# Nanobody design against a rhodanese-like protein from Rubinisphaera

Target, a rhodanese-like protein from Rubinisphaera: MQTINRQQARELIDNEPDLAVVEVLNQEEYADFHLPRAEHVPYGDQFDQQIEQKFSDKTRPMLVYCKNTECPASDKAASRLDELGYRSVFDYEAGKVDWKEAGLPVER

Starting nanobody, numbered sequentially like the target rather than by an antibody scheme: QVQLQESGGGLVQPGGSLRLSCAASGDTSSISRVGWYRQSPGKQRELVATIFIANLTSHVYSVKGRFTISRENAKNAWYLQMNSLKPEDTGVYYCHAVGRNGPSSWGQGTQVTVSS

Predicted complex (target, then binder):
Amino acid sequence: MQTINRQQARELIDNEPDLAVVEVLNQEEYADFHLPRAEHVPYGDQFDQQIEQKFSDKTRPMLVYCKNTECPASDKAASRLDELGYRSVFDYEAGKVDWKEAGLPVER
Amino acid sequence: QVQLQESGGGLVQPGGSLRLSCAASGDTSSISRVGWYRQSPGKQRELVATIFIANLTSHVYSVKGRFTISRENAKNAWYLQMNSLKPEDTGVYYCHAVGRNGPSSWGQGTQVTVSS
Repeated sequence: MQTINRQQARELIDNEPDLAVVEVLNQEEYADFHLPRAEHVPYGDQFDQQIEQKFSDKTRPMLVYCKNTECPASDKAASRLDELGYRSVFDYEAGKVDWKEAGLPVER
Repeated sequence: QVQLQESGGGLVQPGGSLRLSCAASGDTSSISRVGWYRQSPGKQRELVATIFIANLTSHVYSVKGRFTISRENAKNAWYLQMNSLKPEDTGVYYCHAVGRNGPSSWGQGTQVTVSS
């Protein structure tokens, strides 16, 4: 897995049509706002099963994020995706608050 | 449309090196990523390495540390440097280009044979 910044995350979202964008926070956070194209898979006991059911093609590029730099969930999720055999895993460490504060579009 | 031409394959002894090249022509500005795939005898084509538009790269575990994907924007070319080659690396290597609007293109492939 690789830690990426906001510009790299934006370039992947804008340019990779098969990119899986995954928010690993709880449902309330996801419903509040999320990145464009984001799907919700909370990090926790069910993460492995839900990820493999939803994204069975492990050659798809994967972008994971959580709330901000103090949230450990996206780093843990990215490491777990590597262990599960996903080929290209990106951790947007600054998270969705950084994205929104930069004025980039969000979905609700 | 994008056309891709691979080159640089050949016969090499175990422990040796090869550099594969993928040259693109046509609408090359639409390319968002390039991947190298290989097809070993009796197996399905597998992804080996990928390079994305922001120079982000990935490699499969079995080639990590031995293979390096890179690009040269001025030549619309991508490279796979293959070091410490093993007999299991034998196969036909294909470059694959994905466009930002979804269309993809494959090259015709180049044979790599690692044998003593």

All structures and effects described here are computed predictions, judged at the binding interface, and none was measured.

## S32A

S32A, in CDR1, was predicted to be neutral. The serine had hydrogen-bonded to the backbone of target N15 and to E16, whereas alanine only grazed them. The hydroxyl thus seemed dispensable, but the template, the best design so far, kept S32.

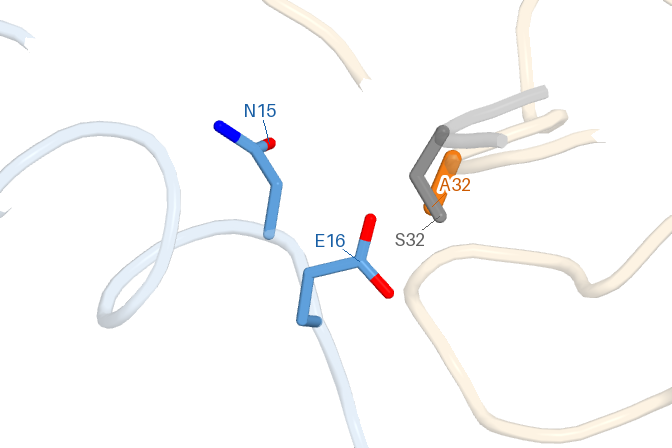
S32A beside target N15 and E16, with the old side chain in gray, the new one in orange and target residues in blue. Dashes in these pictures mark polar contacts in a single prediction; the text counts only contacts that most of the models share.

## R33S

R33S, also in CDR1, ranked level with the template and was not kept. Arginine had formed salt bridges with target E16 and D18 and packed against E16 and P61. Serine offered just a hydrogen bond to E16, and binder S32 stopped packing on target N15. New contacts from binder I53, a backbone hydrogen bond to target E16 and packing on E11, may have compensated.

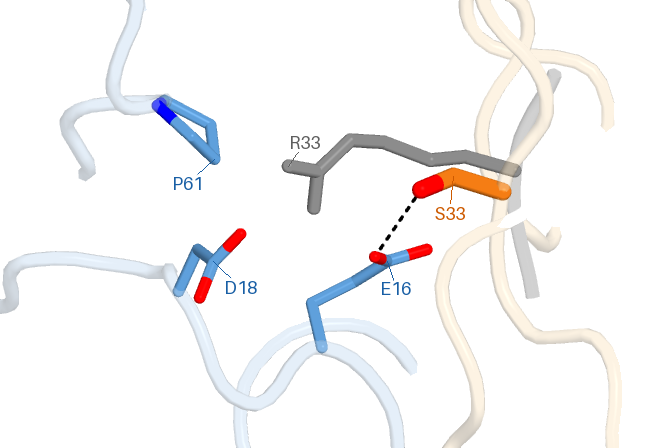
R33S with target E16, D18 and P61.

## R33Q+F52Y+G102E

R33Q+F52Y+G102E was predicted to be deleterious. Glutamine replaced the salt bridges to target E16 and D18 with hydrogen bonds. In CDR2, tyrosine kept the phenylalanine's packing against target L12, E16, P61, S88 and F90 and added a hydrogen bond to S88. E102, in CDR3, found no stable partner. Removing a positive charge and adding a negative one near an acidic loop may have been costly, but no single change could be blamed.

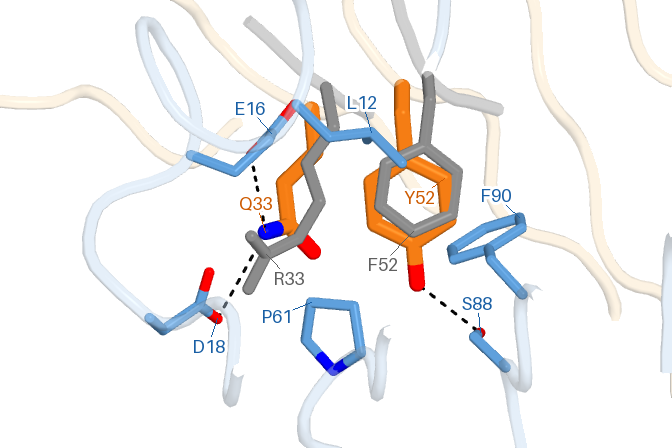
F52Y and R33Q among target L12, E16, D18, P61, S88 and F90.

## F52W

F52W was predicted to destabilize the complex severely. Phenylalanine had occupied a largely hydrophobic site bounded by target L12, E16, P61, S88 and F90. With tryptophan, the binder could not be placed reliably, suggesting that the larger ring system did not fit.

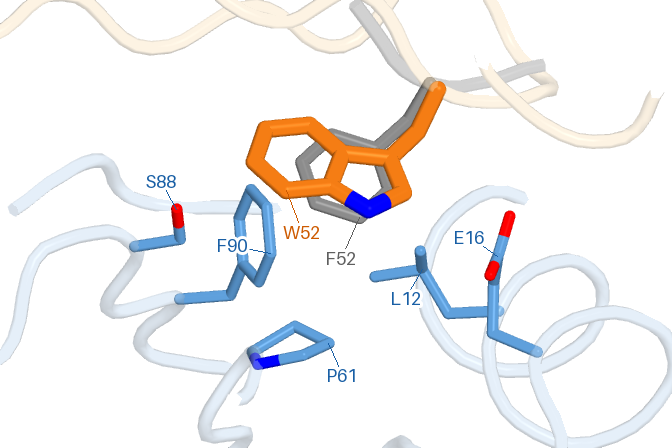
F52W with target L12, E16, P61, S88 and F90.

## F52V

The F52V mutant was expected to be a weaker binder. Valine still packed against target L12, E16 and F90 but no longer reached P61 or S88, and binder S32 lost its packing on target N15. Hydrophobicity alone seemed insufficient without the reach of the phenyl ring.

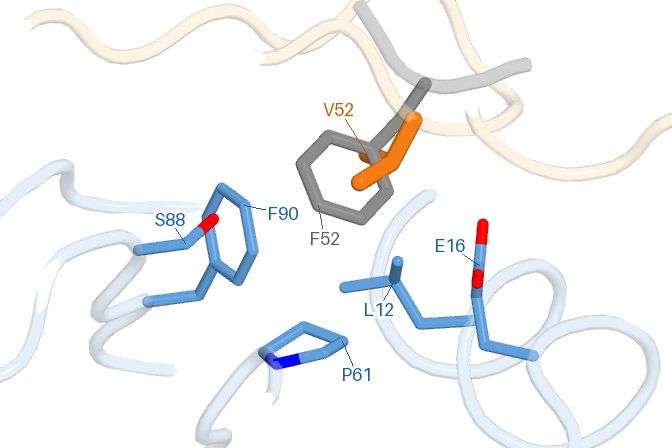
F52V with target L12, E16, P61, S88 and F90.

## R33Y

R33Y ranked far lower than the template and yielded no trustworthy binding geometry. Since serine had been tolerated, losing the salt bridges to target E16 and D18 was unlikely to be the whole cause. A rigid aromatic ring may have crowded a space that flexible arginine could negotiate.

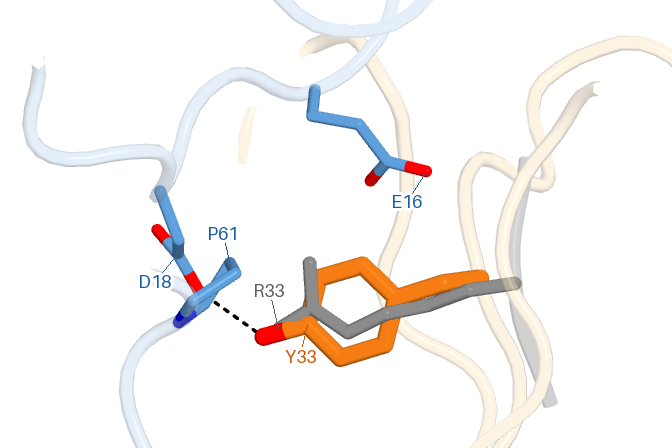
R33Y near target E16, D18 and P61.

## S58T

S58T, in CDR2, was predicted to stabilize the complex and became the template. Both residues hydrogen-bonded to and packed against S88, on a target strand, so the contacts did not explain the gain. Threonine's extra methyl may have filled space or favored an extended backbone while preserving the hydroxyl.

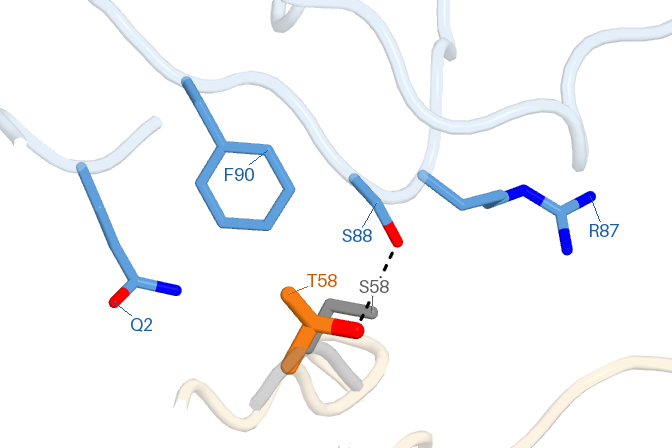
S58T with target Q2, R87, S88 and F90.

## L56E

L56E, in CDR2, was predicted to be strongly deleterious. Leucine had packed against target I4, Q8, L12 and F90, where a helix meets the strands. Glutamate made no lasting contact, and the binder adopted a different pose. Burying a carboxylate against this mostly nonpolar patch was probably too costly.

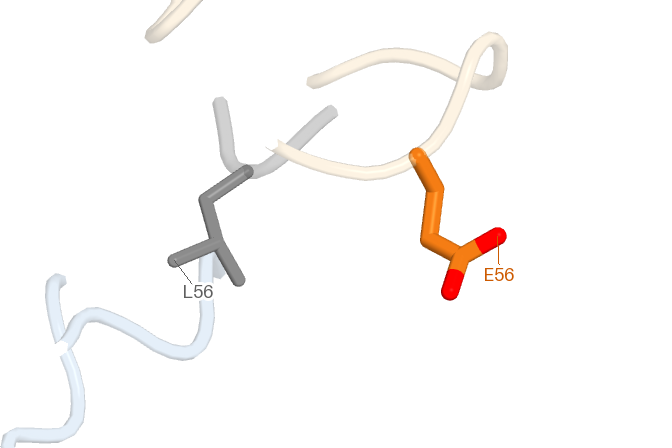
L56E, with the old binder laid onto the new pose and no target residue near enough to draw.

## F52I+R100Q+G102R

F52I+R100Q+G102R was expected to be a much weaker binder. Isoleucine retained target P61 and F90 but lost L12, E16 and S88. In CDR3, Q100 gave up the arginine's packing on target N15, and R102 only brushed D18. New contacts from binder S32, R33 and I53 did not rescue the mutant. Poorer filling at position 52 would agree with F52V, although it was not isolated here.

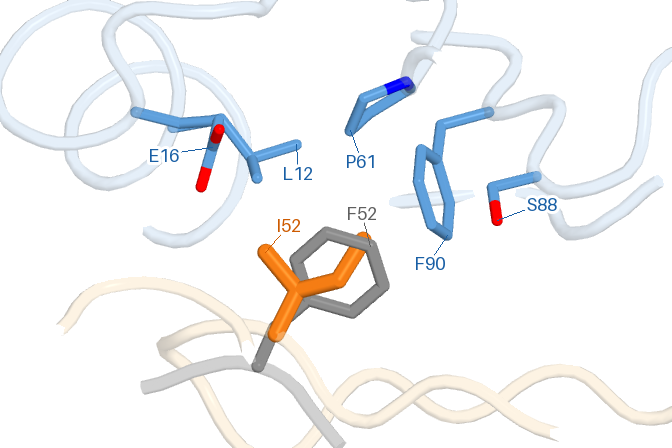
F52I with target L12, E16, P61, S88 and F90.

## R100K

R100K made no appreciable difference to the ranking, and the template stayed as it was. Arginine had packed against N15, at the end of a target helix, while lysine only skimmed N15 and P17. That packing apparently contributed little.

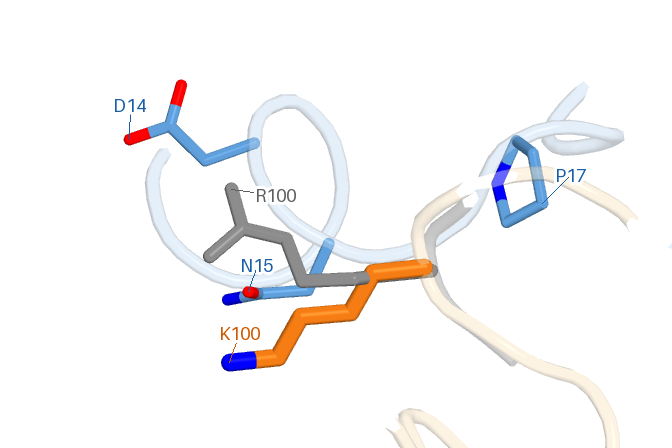
R100K near target D14, N15 and P17.

## G99M

G99M, in CDR3, was predicted to be beneficial and was carried forward. Glycine and methionine alike made only marginal contact with target P17, leaving no direct explanation. Replacing a flexible glycine may have steadied the loop.

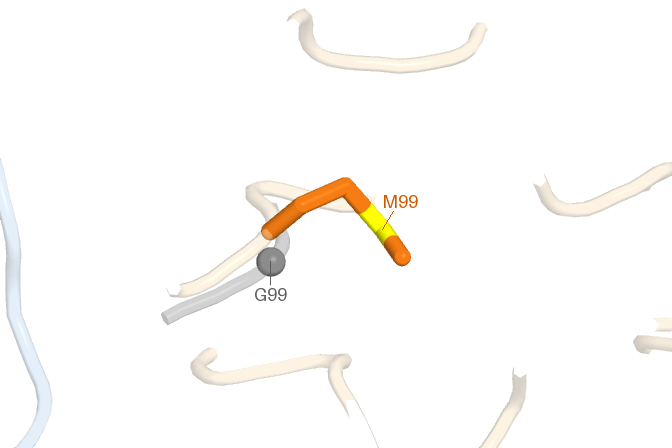
G99M, with no target residue near enough to draw.

## T50N+F52K+A54N

T50N+F52K+A54N, all in CDR2, ranked far lower, with no dependable pose. In the template, T50 had lain at the edge of target S88, A54 had packed on E11, and F52 had filled the site between L12, P61 and F90. A charged lysine in that site was a plausible cause, but the asparagines could also have contributed.

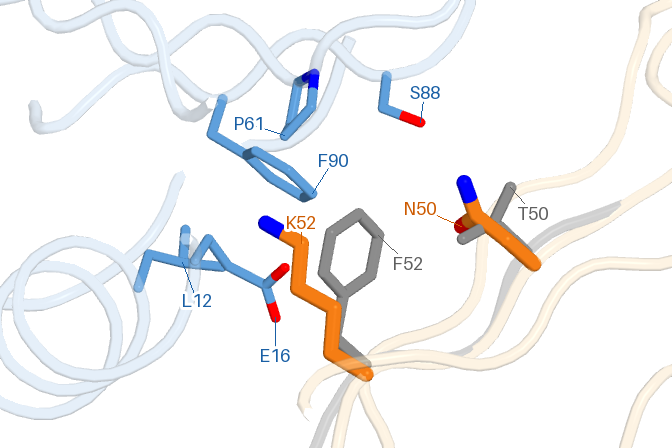
F52K and T50N, laid onto the earlier design's pose, with target L12, E16, P61, S88 and F90.

## R33I+L56P+V98W

R33I+L56P+V98W was predicted to be highly destabilizing, and its placement on the target was uncertain. It removed the arginine that paired with target E16 and D18, the leucine covering the I4 and L12 patch, and a CDR3 valine that packed on P17. Proline could have distorted CDR2, and tryptophan could have crowded the target loop, but these effects were not separable.

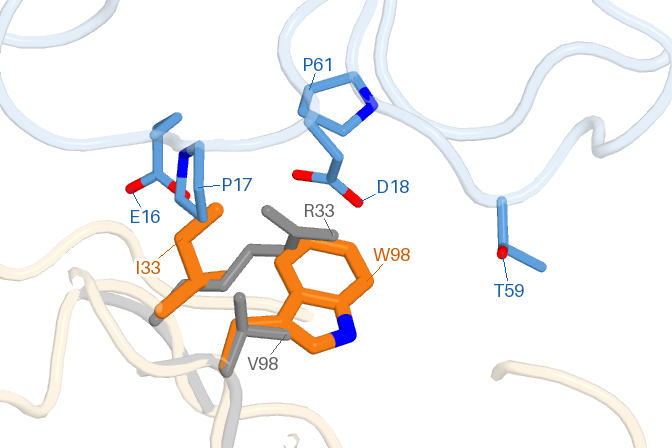
R33I and V98W, laid onto the earlier design's pose, with target E16, P17, D18, T59 and P61.

## A54G+V98M+R100K

A54G+V98M+R100K ranked higher and became the template. The replaced residues had packed on target E11, P17 and N15, respectively. Afterward, G54 merely grazed E11, M98 grazed D18, and K100 grazed N15 and P17, so direct contacts did not account for the improvement. R100K alone had been neutral on an earlier template, which hinted at the other changes or the combination, perhaps acting through loop shape.

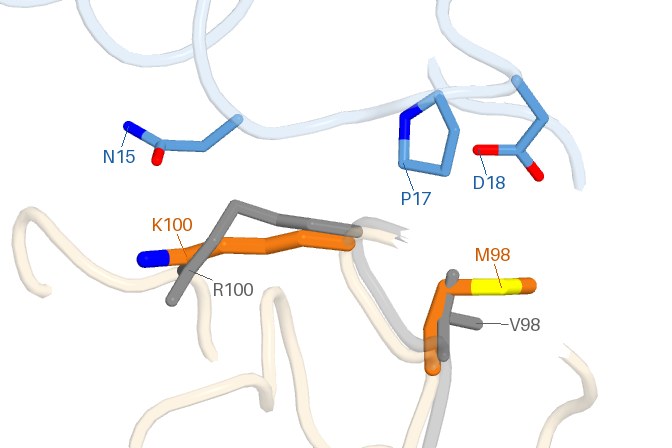
V98M and R100K with target N15, P17 and D18.

## S32K+G54P+T58A

S32K+G54P+T58A was predicted to be very deleterious and gave no credible docked structure. It removed the hydroxyls through which S32 bonded to target E16 and T58 to target S88. The threonine had by now also been packing on target F90. Lysine's bulk, proline's backbone constraint near target E11 and the loss of threonine were all possible causes.

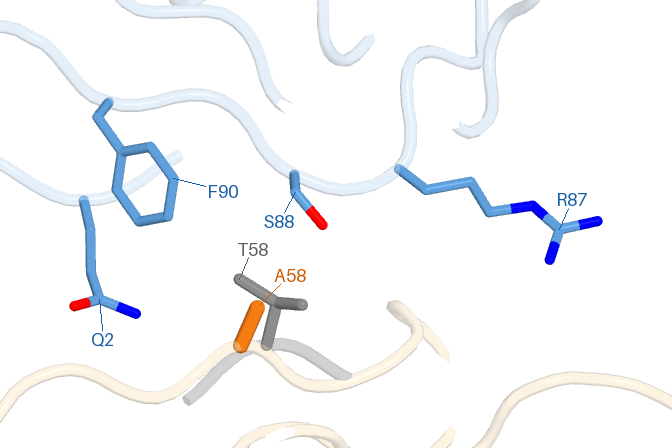
T58A with target Q2, R87, S88 and F90.

## T58D

With T58D, the nanobody was expected to be a far weaker binder. Aspartate kept a hydrogen bond to target S88 but lost the packing on S88 and F90, and framework L47 of the binder lost contact with target T59. The site appeared to need a small, uncharged side chain as well as the hydrogen bond.

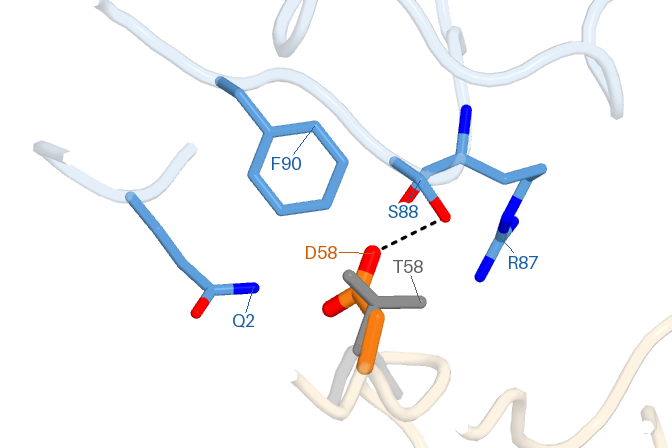
T58D with target Q2, R87, S88 and F90.

## The final design

The best design combined A54G+S58T+V98M+G99M+R100K. It ranked far higher than the starting nanobody, and its interface was predicted with confidence.

Final sequence: QVQLQESGGGLVQPGGSLRLSCAASGDTSSISRVGWYRQSPGKQRELVATIFIGNLTTHVYSVKGRFTISRENAKNAWYLQMNSLKPEDTGVYYCHAMMKNGPSSWGQGTQVTVSS

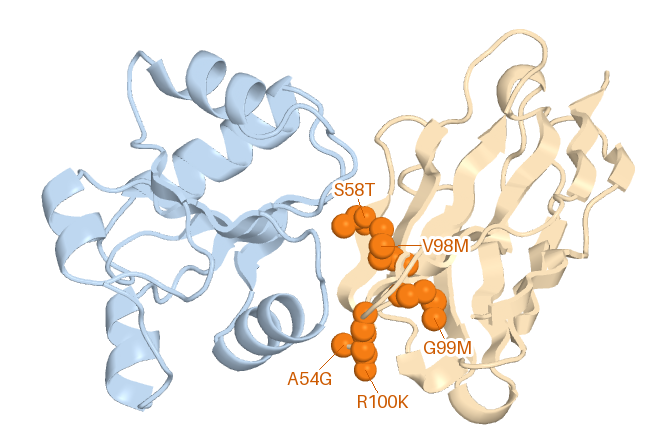
The final complex, with the target in pale blue, the binder in pale orange and side chains that differ from the start as orange spheres.

## What the target wants from a binder

The predictions favored an interface carried by CDR2 over the hydrophobic surface around target L12 and F90. They preferred phenylalanine at binder position 52, hydrophobic leucine at 56 and threonine at 58, whose hydroxyl bonded to target S88. Supporting contacts came from binder L47 on target T59 and R87, binder I53 on target N15, and the backbone of binder T57 bonding to target Q2.

The periphery was more permissive. Binder R33 complemented target E16 and D18, though serine served about equally well, and position 32 accepted serine or alanine. Methionine was favored at binder position 99, as were G54, M98 and K100 as a set, despite little direct contact.

The predictions argued against tryptophan or valine at binder position 52, tyrosine at 33, and acidic side chains at 56 or 58. Proline in CDR2 and lysine at 52 appeared only in combined mutants that ranked far lower, so they remained suspect without being individually tested.